Target, a peptide deformylase from Chlamydiota: MKLDIKYYPDPILKVKAIEIKEITDNIKKMAYDMIETMDAYNGVGLAANQIGEAIKILVLRPEIKNDKGEIVLGDPEIYINSIFSNPSIEKDVMVEGCLSFPGIHIEIERPVKIHVEALDINGKKISEDFYDFRARVLMHENDHLNGKVFIERAHKKDKEFLKEALKKLRKSRKL

Starting minibinder, 75 residues: GDGGFNKDEEKLFDKKALKVLKEFIKEMKVFLSTWSAIDKLFKKLKKNGIDIRTLSIKQTKMIEKIIEKRKKELL

In silico complex, binder last:
Amino acid sequence: MKLDIKYYPDPILKVKAIEIKEITDNIKKMAYDMIETMDAYNGVGLAANQIGEAIKILVLRPEIKNDKGEIVLGDPEIYINSIFSNPSIEKDVMVEGCLSFPGIHIEIERPVKIHVEALDINGKKISEDFYDFRARVLMHENDHLNGKVFIERAHKKDKEFLKEALKKLRKSRKL
Amino acid sequence: GDGGFNKDEEKLFDKKALKVLKEFIKEMKVFLSTWSAIDKLFKKLKKNGIDIRTLSIKQTKMIEKIIEKRKKELL
Repeated sequence: MKLDIKYYPDPILKVKAIEIKEITDNIKKMAYDMIETMDAYNGVGLAANQIGEAIKILVLRPEIKNDKGEIVLGDPEIYINSIFSNPSIEKDVMVEGCLSFPGIHIEIERPVKIHVEALDINGKKISEDFYDFRARVLMHENDHLNGKVFIERAHKKDKEFLKEALKKLRKSRKL
Repeated sequence: GDGGFNKDEEKLFDKKALKVLKEFIKEMKVFLSTWSAIDKLFKKLKKNGIDIRTLSIKQTKMIEKIIEKRKKELL
């Protein structure tokens, strides 16, 4: 099922997610509905906060190389109760957007590497270092799970641009 | 196709930005996520002296739509 996206300034985007105690059939259905929602909006990642649930679920599709060496979107991945650690000192900058902030794109600096411990949809442990695109998407979605949004990480040089963009977005979403 | 830009879409962008955008869309031969495509386009704009902070939300939403249309053509 395609779910409704929660848009800025919805307060759920500022709520810290809680841990899932059991991966029930309802949790699995929600994770698959999140994947469908992400795909319908042409997103690469989604956190449960963005569909109105303050629980520790995120989904993403990585960029992978196919047999021809072409970059394509890979199979969806589900991360439950994720814990992030050991960010690299090395960082890079990518222009980020977010489904909850339509039309807003800004340069965001993040570590190039992060360690993630989580459960997959079957409760199997994930403990892995992630790099580059996948690491960036994971950290973006983890911010949502901590009640933080990507615009909070913008460089100070972009603050005035963001202030005006957010003001316009807030007015368009009042109804 | 040579699809992309109707007259209203072209009017949203100045000549320099429009040239860069058209060239990027034409060279899009590899299927990328919209997120990565936008990042690459914005870096190309910056290299051509176009400050991405001067783009309006309407312009960026139009860029997203144009990229999505191109991705469908490449399928």

The site combines a largely nonpolar patch on the target (Val44, Met94, Val95, Phe133, Val137) with Glu63 and the strand through Leu73 on one flank, and the Pro102 to Glu107 stretch and the helical residues Lys157 to Ser172 on the other. The binder meets it mainly with helices 3 and 4 and the loops leading into them. Every structure and outcome here is a model's prediction, plausible but never checked by measurement. Each design is built on the best one so far, the baseline, and compared with it. Mutations are always in the binder.

The variant with arginine in place of Ser33 is predicted to be strongly affinity-lowering. This loop serine hydrogen-bonds to target Glu63 and rests against Leu73. Arginine might seem a natural partner for a glutamate, but the model can no longer place the binder reliably. My inference is that the spot suits a short side chain.

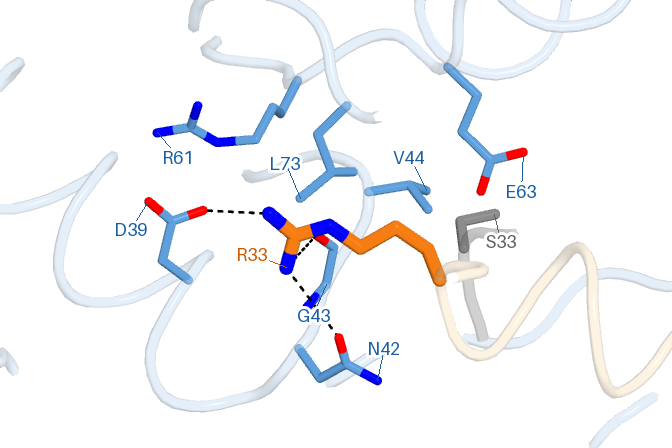
Arginine in place of Ser33 near target Glu63 and Leu73, with the old side chain gray, the new one orange and the target's residues blue. Here and below, any dashes link polar atoms that lie close in one sampled model; the text counts only contacts that most of the models share.

Alanine in place of both Ser36 and Ile57 is expected to lower affinity. Position 36, in helix 3, loses its hydrogen bond to target Glu63. Position 57, in helix 4, gives up its packing on target Gly103 and Ala165, and only grazes the glycine. Either loss could be responsible.

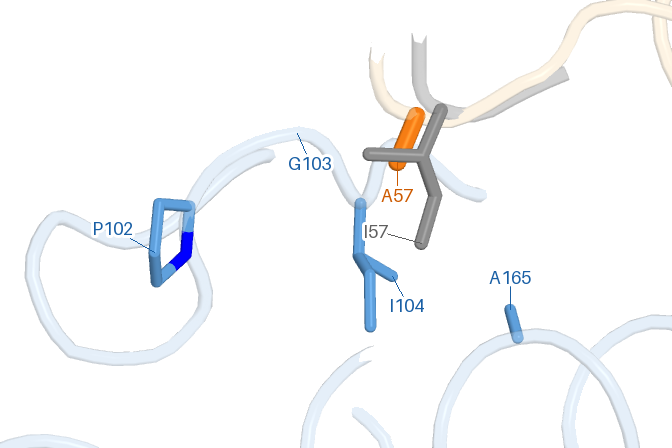
Alanine in place of Ile57, with target Gly103 and Ala165.

The model says glycine in place of Phe31 strengthens the interface. That costs the ring's packing on target Val72, leaving only light contact with that strand, but binder Ser33 gains a backbone hydrogen bond to target Glu63. Glycine's flexibility probably lets the loop settle more comfortably. This becomes the baseline.

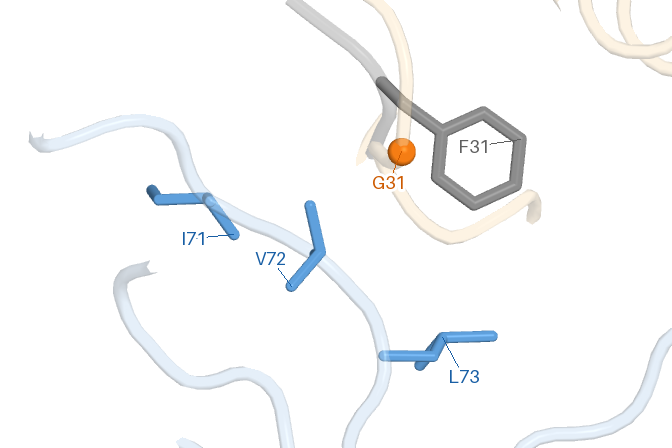
Glycine in place of Phe31, beside target Ile71, Val72 and Leu73.

The design with leucine in place of Met28 and asparagine in place of Glu68 is predicted to be affinity-enhancing. Loop position 28 has no lasting target contact either way. In helix 4, Asn68 still packs on target Asn42 but lacks the glutamate's hydrogen bond to it. The contacts don't explain the gain, and neither mutation can be credited alone. Both go into the baseline.

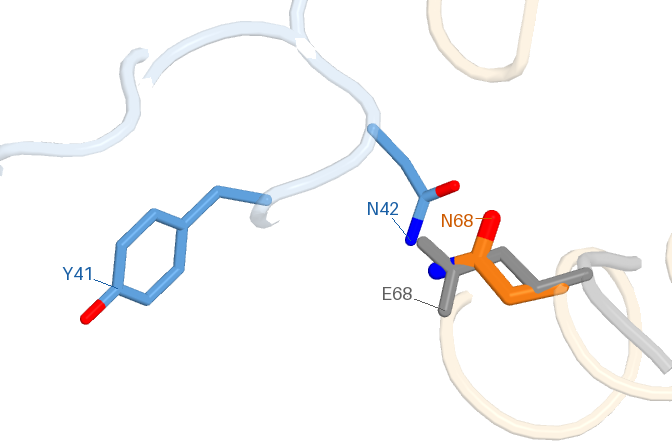
Asparagine in place of Glu68, near target Tyr41 and Asn42.

Glutamine in place of Arg53, with asparagine in place of Leu55, is expected to reduce affinity. In the loop before helix 4, Arg53 forms a salt bridge with target Asp158 and lies against Phe161. Neutral glutamine only brushes them, and position 55 loses its faint touch on Phe161. The missing charge pair is a likely cause, though the Ser33 contacts with target Glu63 also thin out.

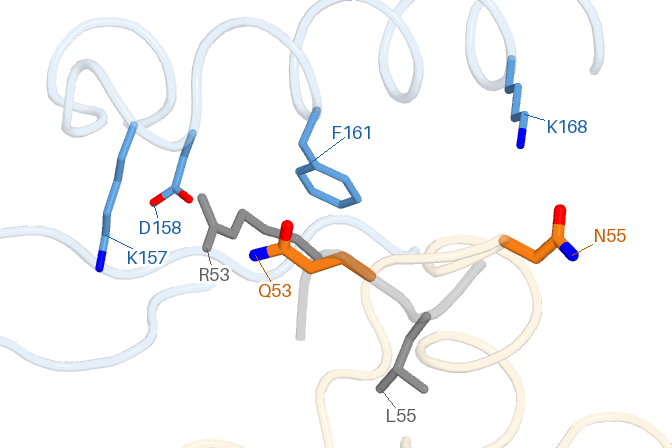
Glutamine in place of Arg53 and asparagine in place of Leu55, with target Asp158 and Phe161.

According to the model, valine in place of Ile38 leaves the interface intact. Both branched side chains pack from helix 3 onto target His105, so isoleucine's extra carbon seems dispensable. With no clear gain, the baseline keeps Ile38.

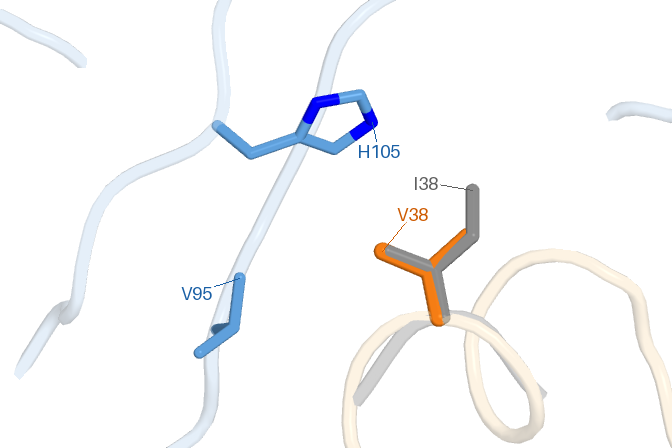
Valine in place of Ile38, with target Val95 and His105.

The variant with alanine in place of Ser33 and glutamate in place of Ile52 is predicted to be affinity-lowering. Alanine keeps the backbone hydrogen bond to target Glu63 but has no hydroxyl for the side-chain one. Glu52 puts a negative charge near target Glu107, where isoleucine made only light contact. Binder Trp35 also shifts its hydrogen bond from the backbone of target Val95 to that of Gly97. Both mutations are plausible culprits.

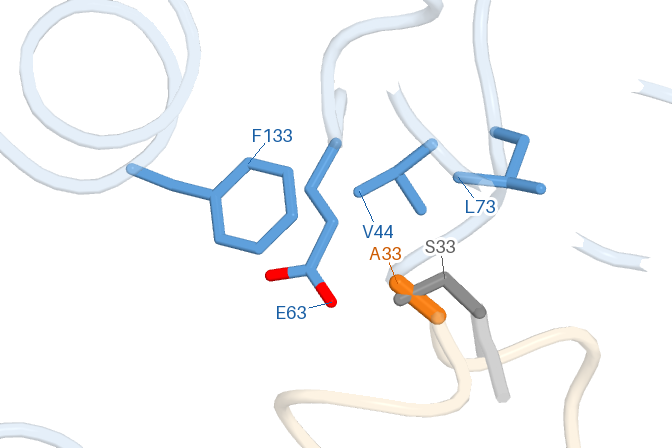
Alanine in place of Ser33, with target Glu63, Leu73 and Phe133.

Serine in place of Asp14, with isoleucine in place of Lys61, is expected to leave affinity about where it is. Position 14 stays clear of the target. Isoleucine packs on target Pro102 and Gly103 as lysine does, which suggests that this helix 4 contact relies on lysine's carbon chain more than its charge. Neither mutation is kept.

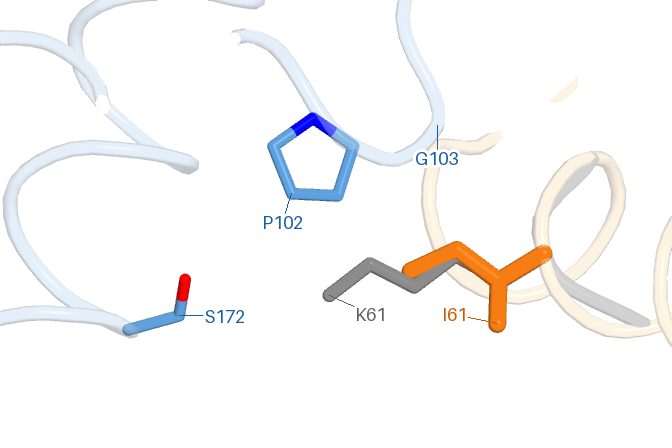
Isoleucine in place of Lys61, with target Pro102, Gly103 and Ser172.

The model says methionine in place of Leu12 makes little difference to the interface. This is a conservative swap in helix 1, and neither residue holds a contact with the target. Leu12 stays.

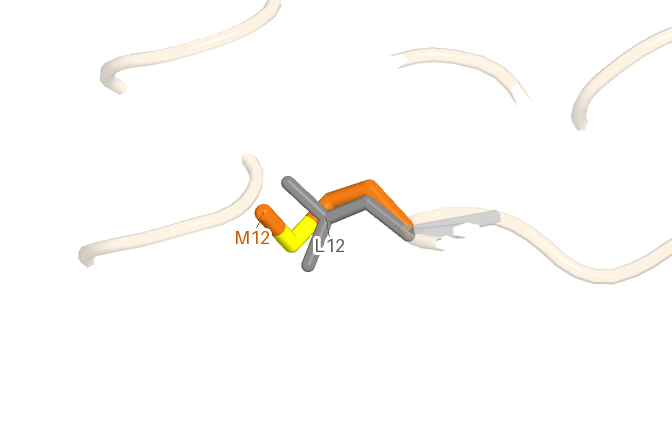
Methionine in place of Leu12, with no target residue near enough to draw.

The design with leucine in place of Ile57 is predicted to be affinity-preserving. In the current baseline, isoleucine packs on target Ala165, Lys168 and Leu169. Leucine keeps the latter two and exchanges Ala165 for Gly103, so either shape of aliphatic side chain appears to serve. The baseline is unchanged.

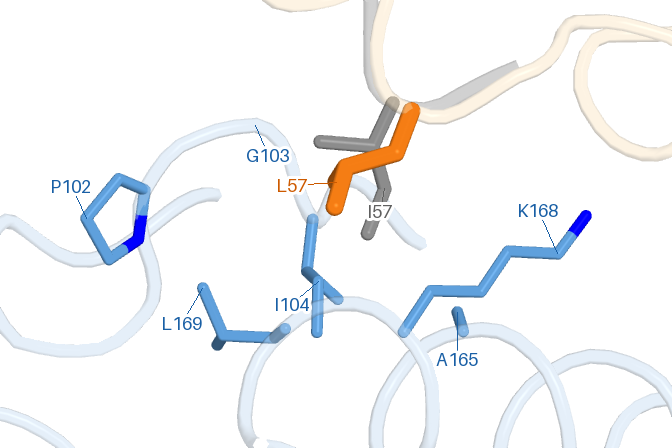
Leucine in place of Ile57, among target Gly103, Ala165, Lys168 and Leu169.

Alanine in place of Gly31, with tyrosine in place of Lys61, is expected to lower affinity. By this point Gly31 makes a backbone-to-backbone hydrogen bond with target Leu73, which alanine loses. Binder Ser33 and Trp35 also lose hydrogen bonds, to target Glu63 and Val95 respectively. Tyr61 still packs on target Pro102 and Gly103, so I suspect the loop needs glycine's freedom, although the tyrosine could contribute.

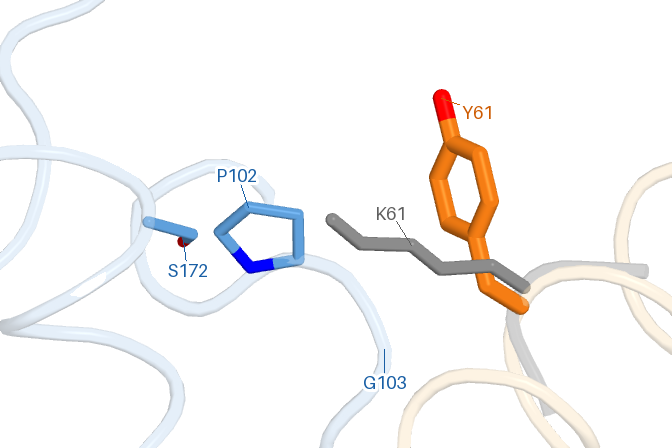
Tyrosine in place of Lys61, with target Pro102, Gly103 and Ser172.

In the model, phenylalanine in place of Leu45 and aspartate in place of Lys58 leave the interface about as strong. They sit in helices 3 and 4, but neither position engages the target before or after. Binder Arg53 loses its packing on target Phe161 at no evident cost. Neither mutation is carried forward.

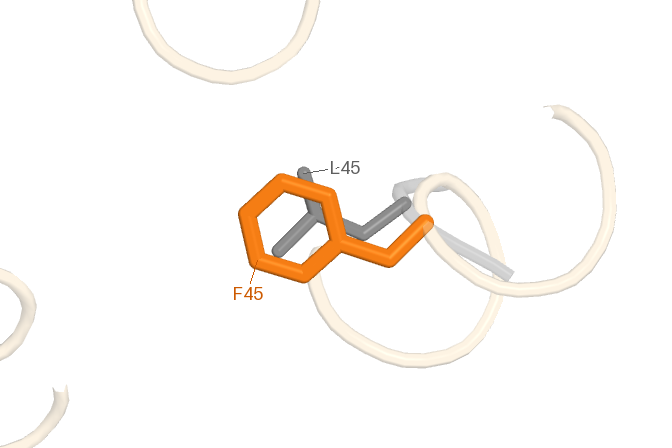
Phenylalanine in place of Leu45, with no target residue within drawing range.

The variant with phenylalanine in place of Thr34 is predicted to be strongly affinity-lowering. Threonine, in helix 3, only skims target Asn42, and the ring adds just a glancing contact with His105. The larger changes are elsewhere: binder Trp35 trades its hydrogen bond to target Val95 for one to Gly97, and helix 4 loses packing on target Ala165 and Gly103. The added bulk seems to alter how the binder sits.

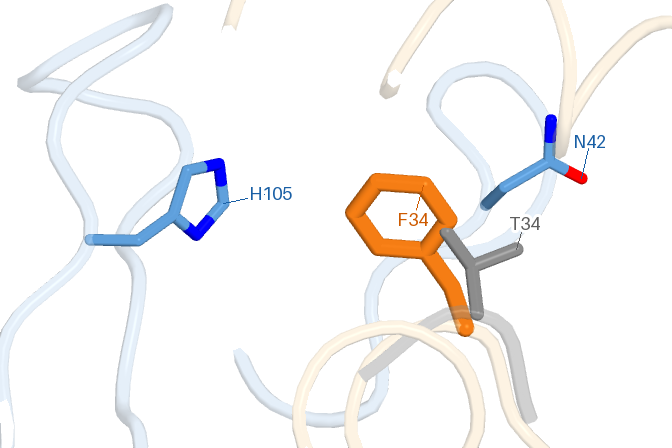
Phenylalanine in place of Thr34, near target Asn42 and His105.

Lysine in place of Ser36 is expected to leave affinity intact. It replaces serine's hydrogen bond to target Glu63 with a salt bridge and packs on Phe133. Meanwhile binder Ser33 loses its hydrogen bonds to that glutamate, so this looks like an even trade between ways of engaging it. Ser36 remains in the baseline.

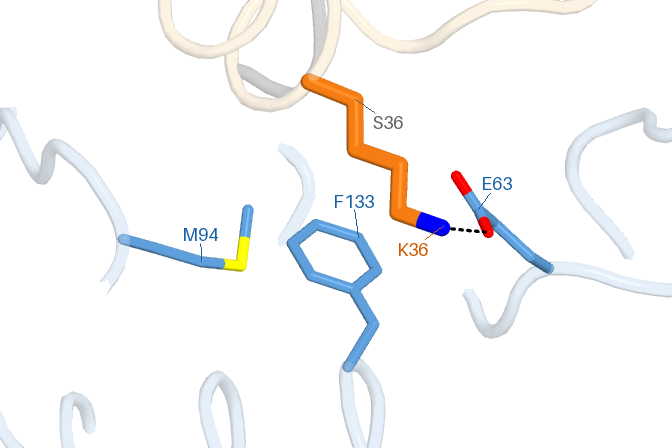
Lysine in place of Ser36, with target Glu63, Met94 and Phe133.

The model says tyrosine in place of Trp35, with serine in place of Ile38, greatly weakens the interface. Tryptophan packs on target Val44, Met94, Glu96, Val137 and His140, and donates a hydrogen bond to the Val95 backbone. Tyrosine keeps part of that packing and picks up Phe133, but loses Val137, His140 and the hydrogen bond. Ser38 also lets go of target His105, so both mutations may share the blame.

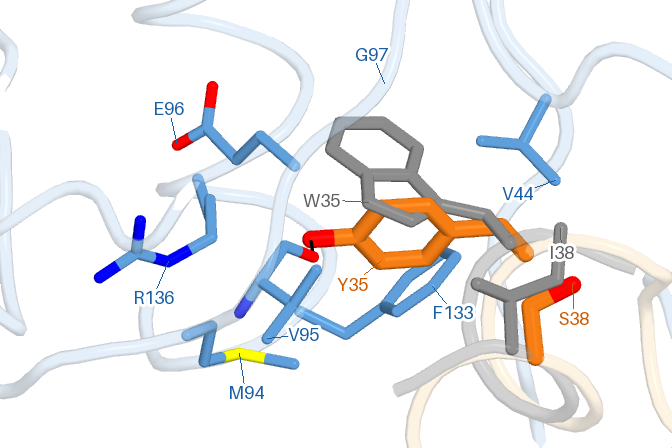
Tyrosine in place of Trp35 and serine in place of Ile38, with target Val44, Met94, Val95, Glu96 and Phe133.

The design with aspartate in place of Lys46 is predicted to be affinity-lowering. Lysine reaches from helix 3 to form a salt bridge with target Glu107, while aspartate makes no lasting contact. Losing that pair is the simplest explanation, perhaps compounded by repulsion between the acids.

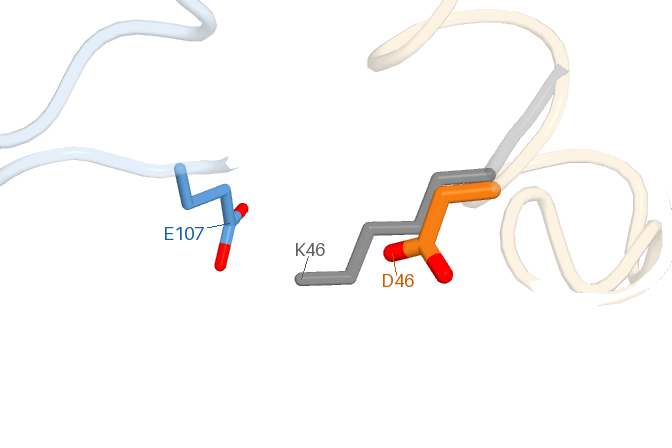
Aspartate in place of Lys46, with target Glu107.

Isoleucine in place of Trp35 is expected to lower affinity. It packs on target Val95, Glu96 and Phe133, but loses Val44, Met94, Val137 and His140, and its side chain cannot hydrogen-bond. Hydrophobicity alone is apparently not enough. As with tyrosine, tryptophan's reach and ring NH seem to be what is missing.

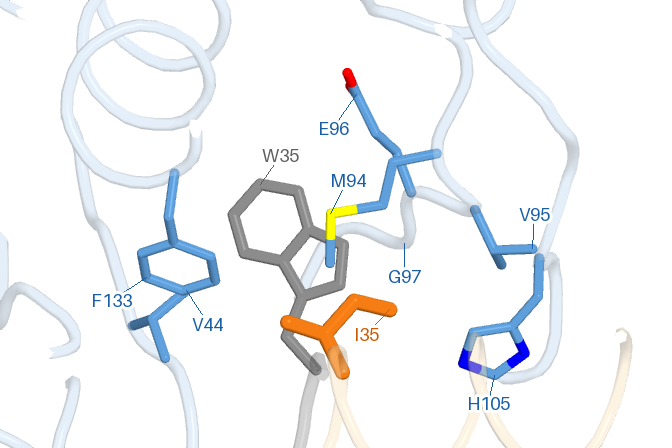
Isoleucine in place of Trp35, with target Val44, Met94, Val95, Glu96 and Phe133.

The model says histidine in place of Ser33, with lysine in place of Asp39, sharply weakens the interface. In the baseline, Ser33 engages target Glu63 and Leu73, while Asp39 packs on target Met94 and Val95 and hydrogen-bonds to the Val95 backbone. The variant has no reliable bound arrangement to inspect. Crowding at position 33 would fit the arginine result, but the charge reversal could matter too.

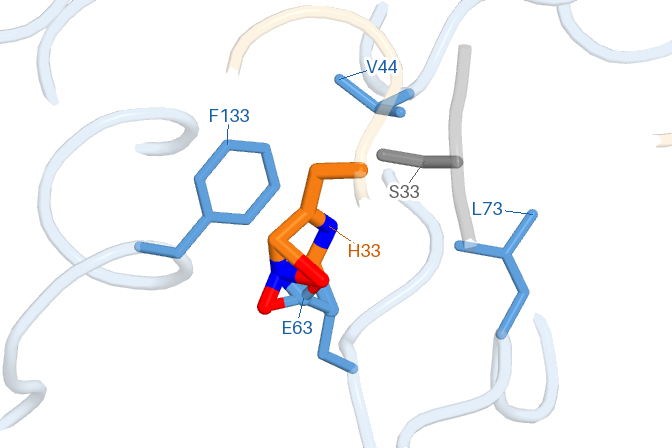
Histidine in place of Ser33, with target Val44, Glu63, Leu73 and Phe133.

The best design overall has leucine in place of Met28, glycine in place of Phe31 and asparagine in place of Glu68. It is predicted to bind far better than the starting design, with a confidently modelled interface.

Its sequence: GDGGFNKDEEKLFDKKALKVLKEFIKELKVGLSTWSAIDKLFKKLKKNGIDIRTLSIKQTKMIEKIINKRKKELL

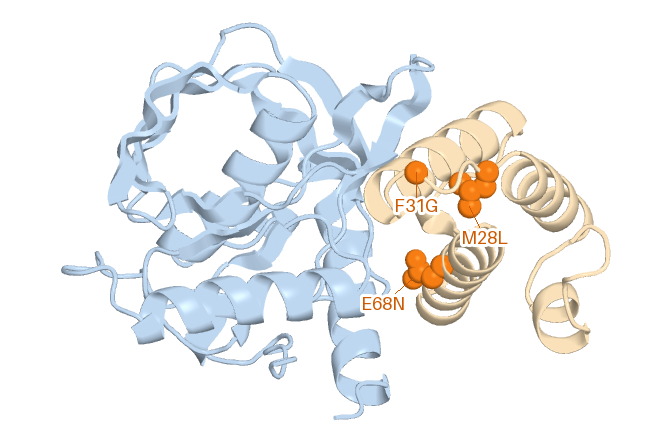
The whole final complex, target pale blue and binder pale orange, with side chains that differ from the start as orange spheres.

For this target, the predictions favor tryptophan at binder position 35, filling the nonpolar patch and hydrogen-bonding to the target's Val95 backbone. They favor glycine at 31 beside target Leu73, serine at 33, and serine or lysine at 36 to engage target Glu63. Positive charges suit 46 and, less certainly, 53, facing target Glu107 and Asp158.

Aliphatic packing is favored at binder positions 38 (isoleucine or valine) and 57 (isoleucine or leucine), while 61 accepts lysine or isoleucine. Asp39, Phe42, Thr60, Glu64 and Asn68 complete the binder's modelled interface, though none is tested alone.

The predictions argue against bulk at 33 or 34, smaller substitutes for Trp35, and acidic side chains near target Glu107, at 46 and probably 52.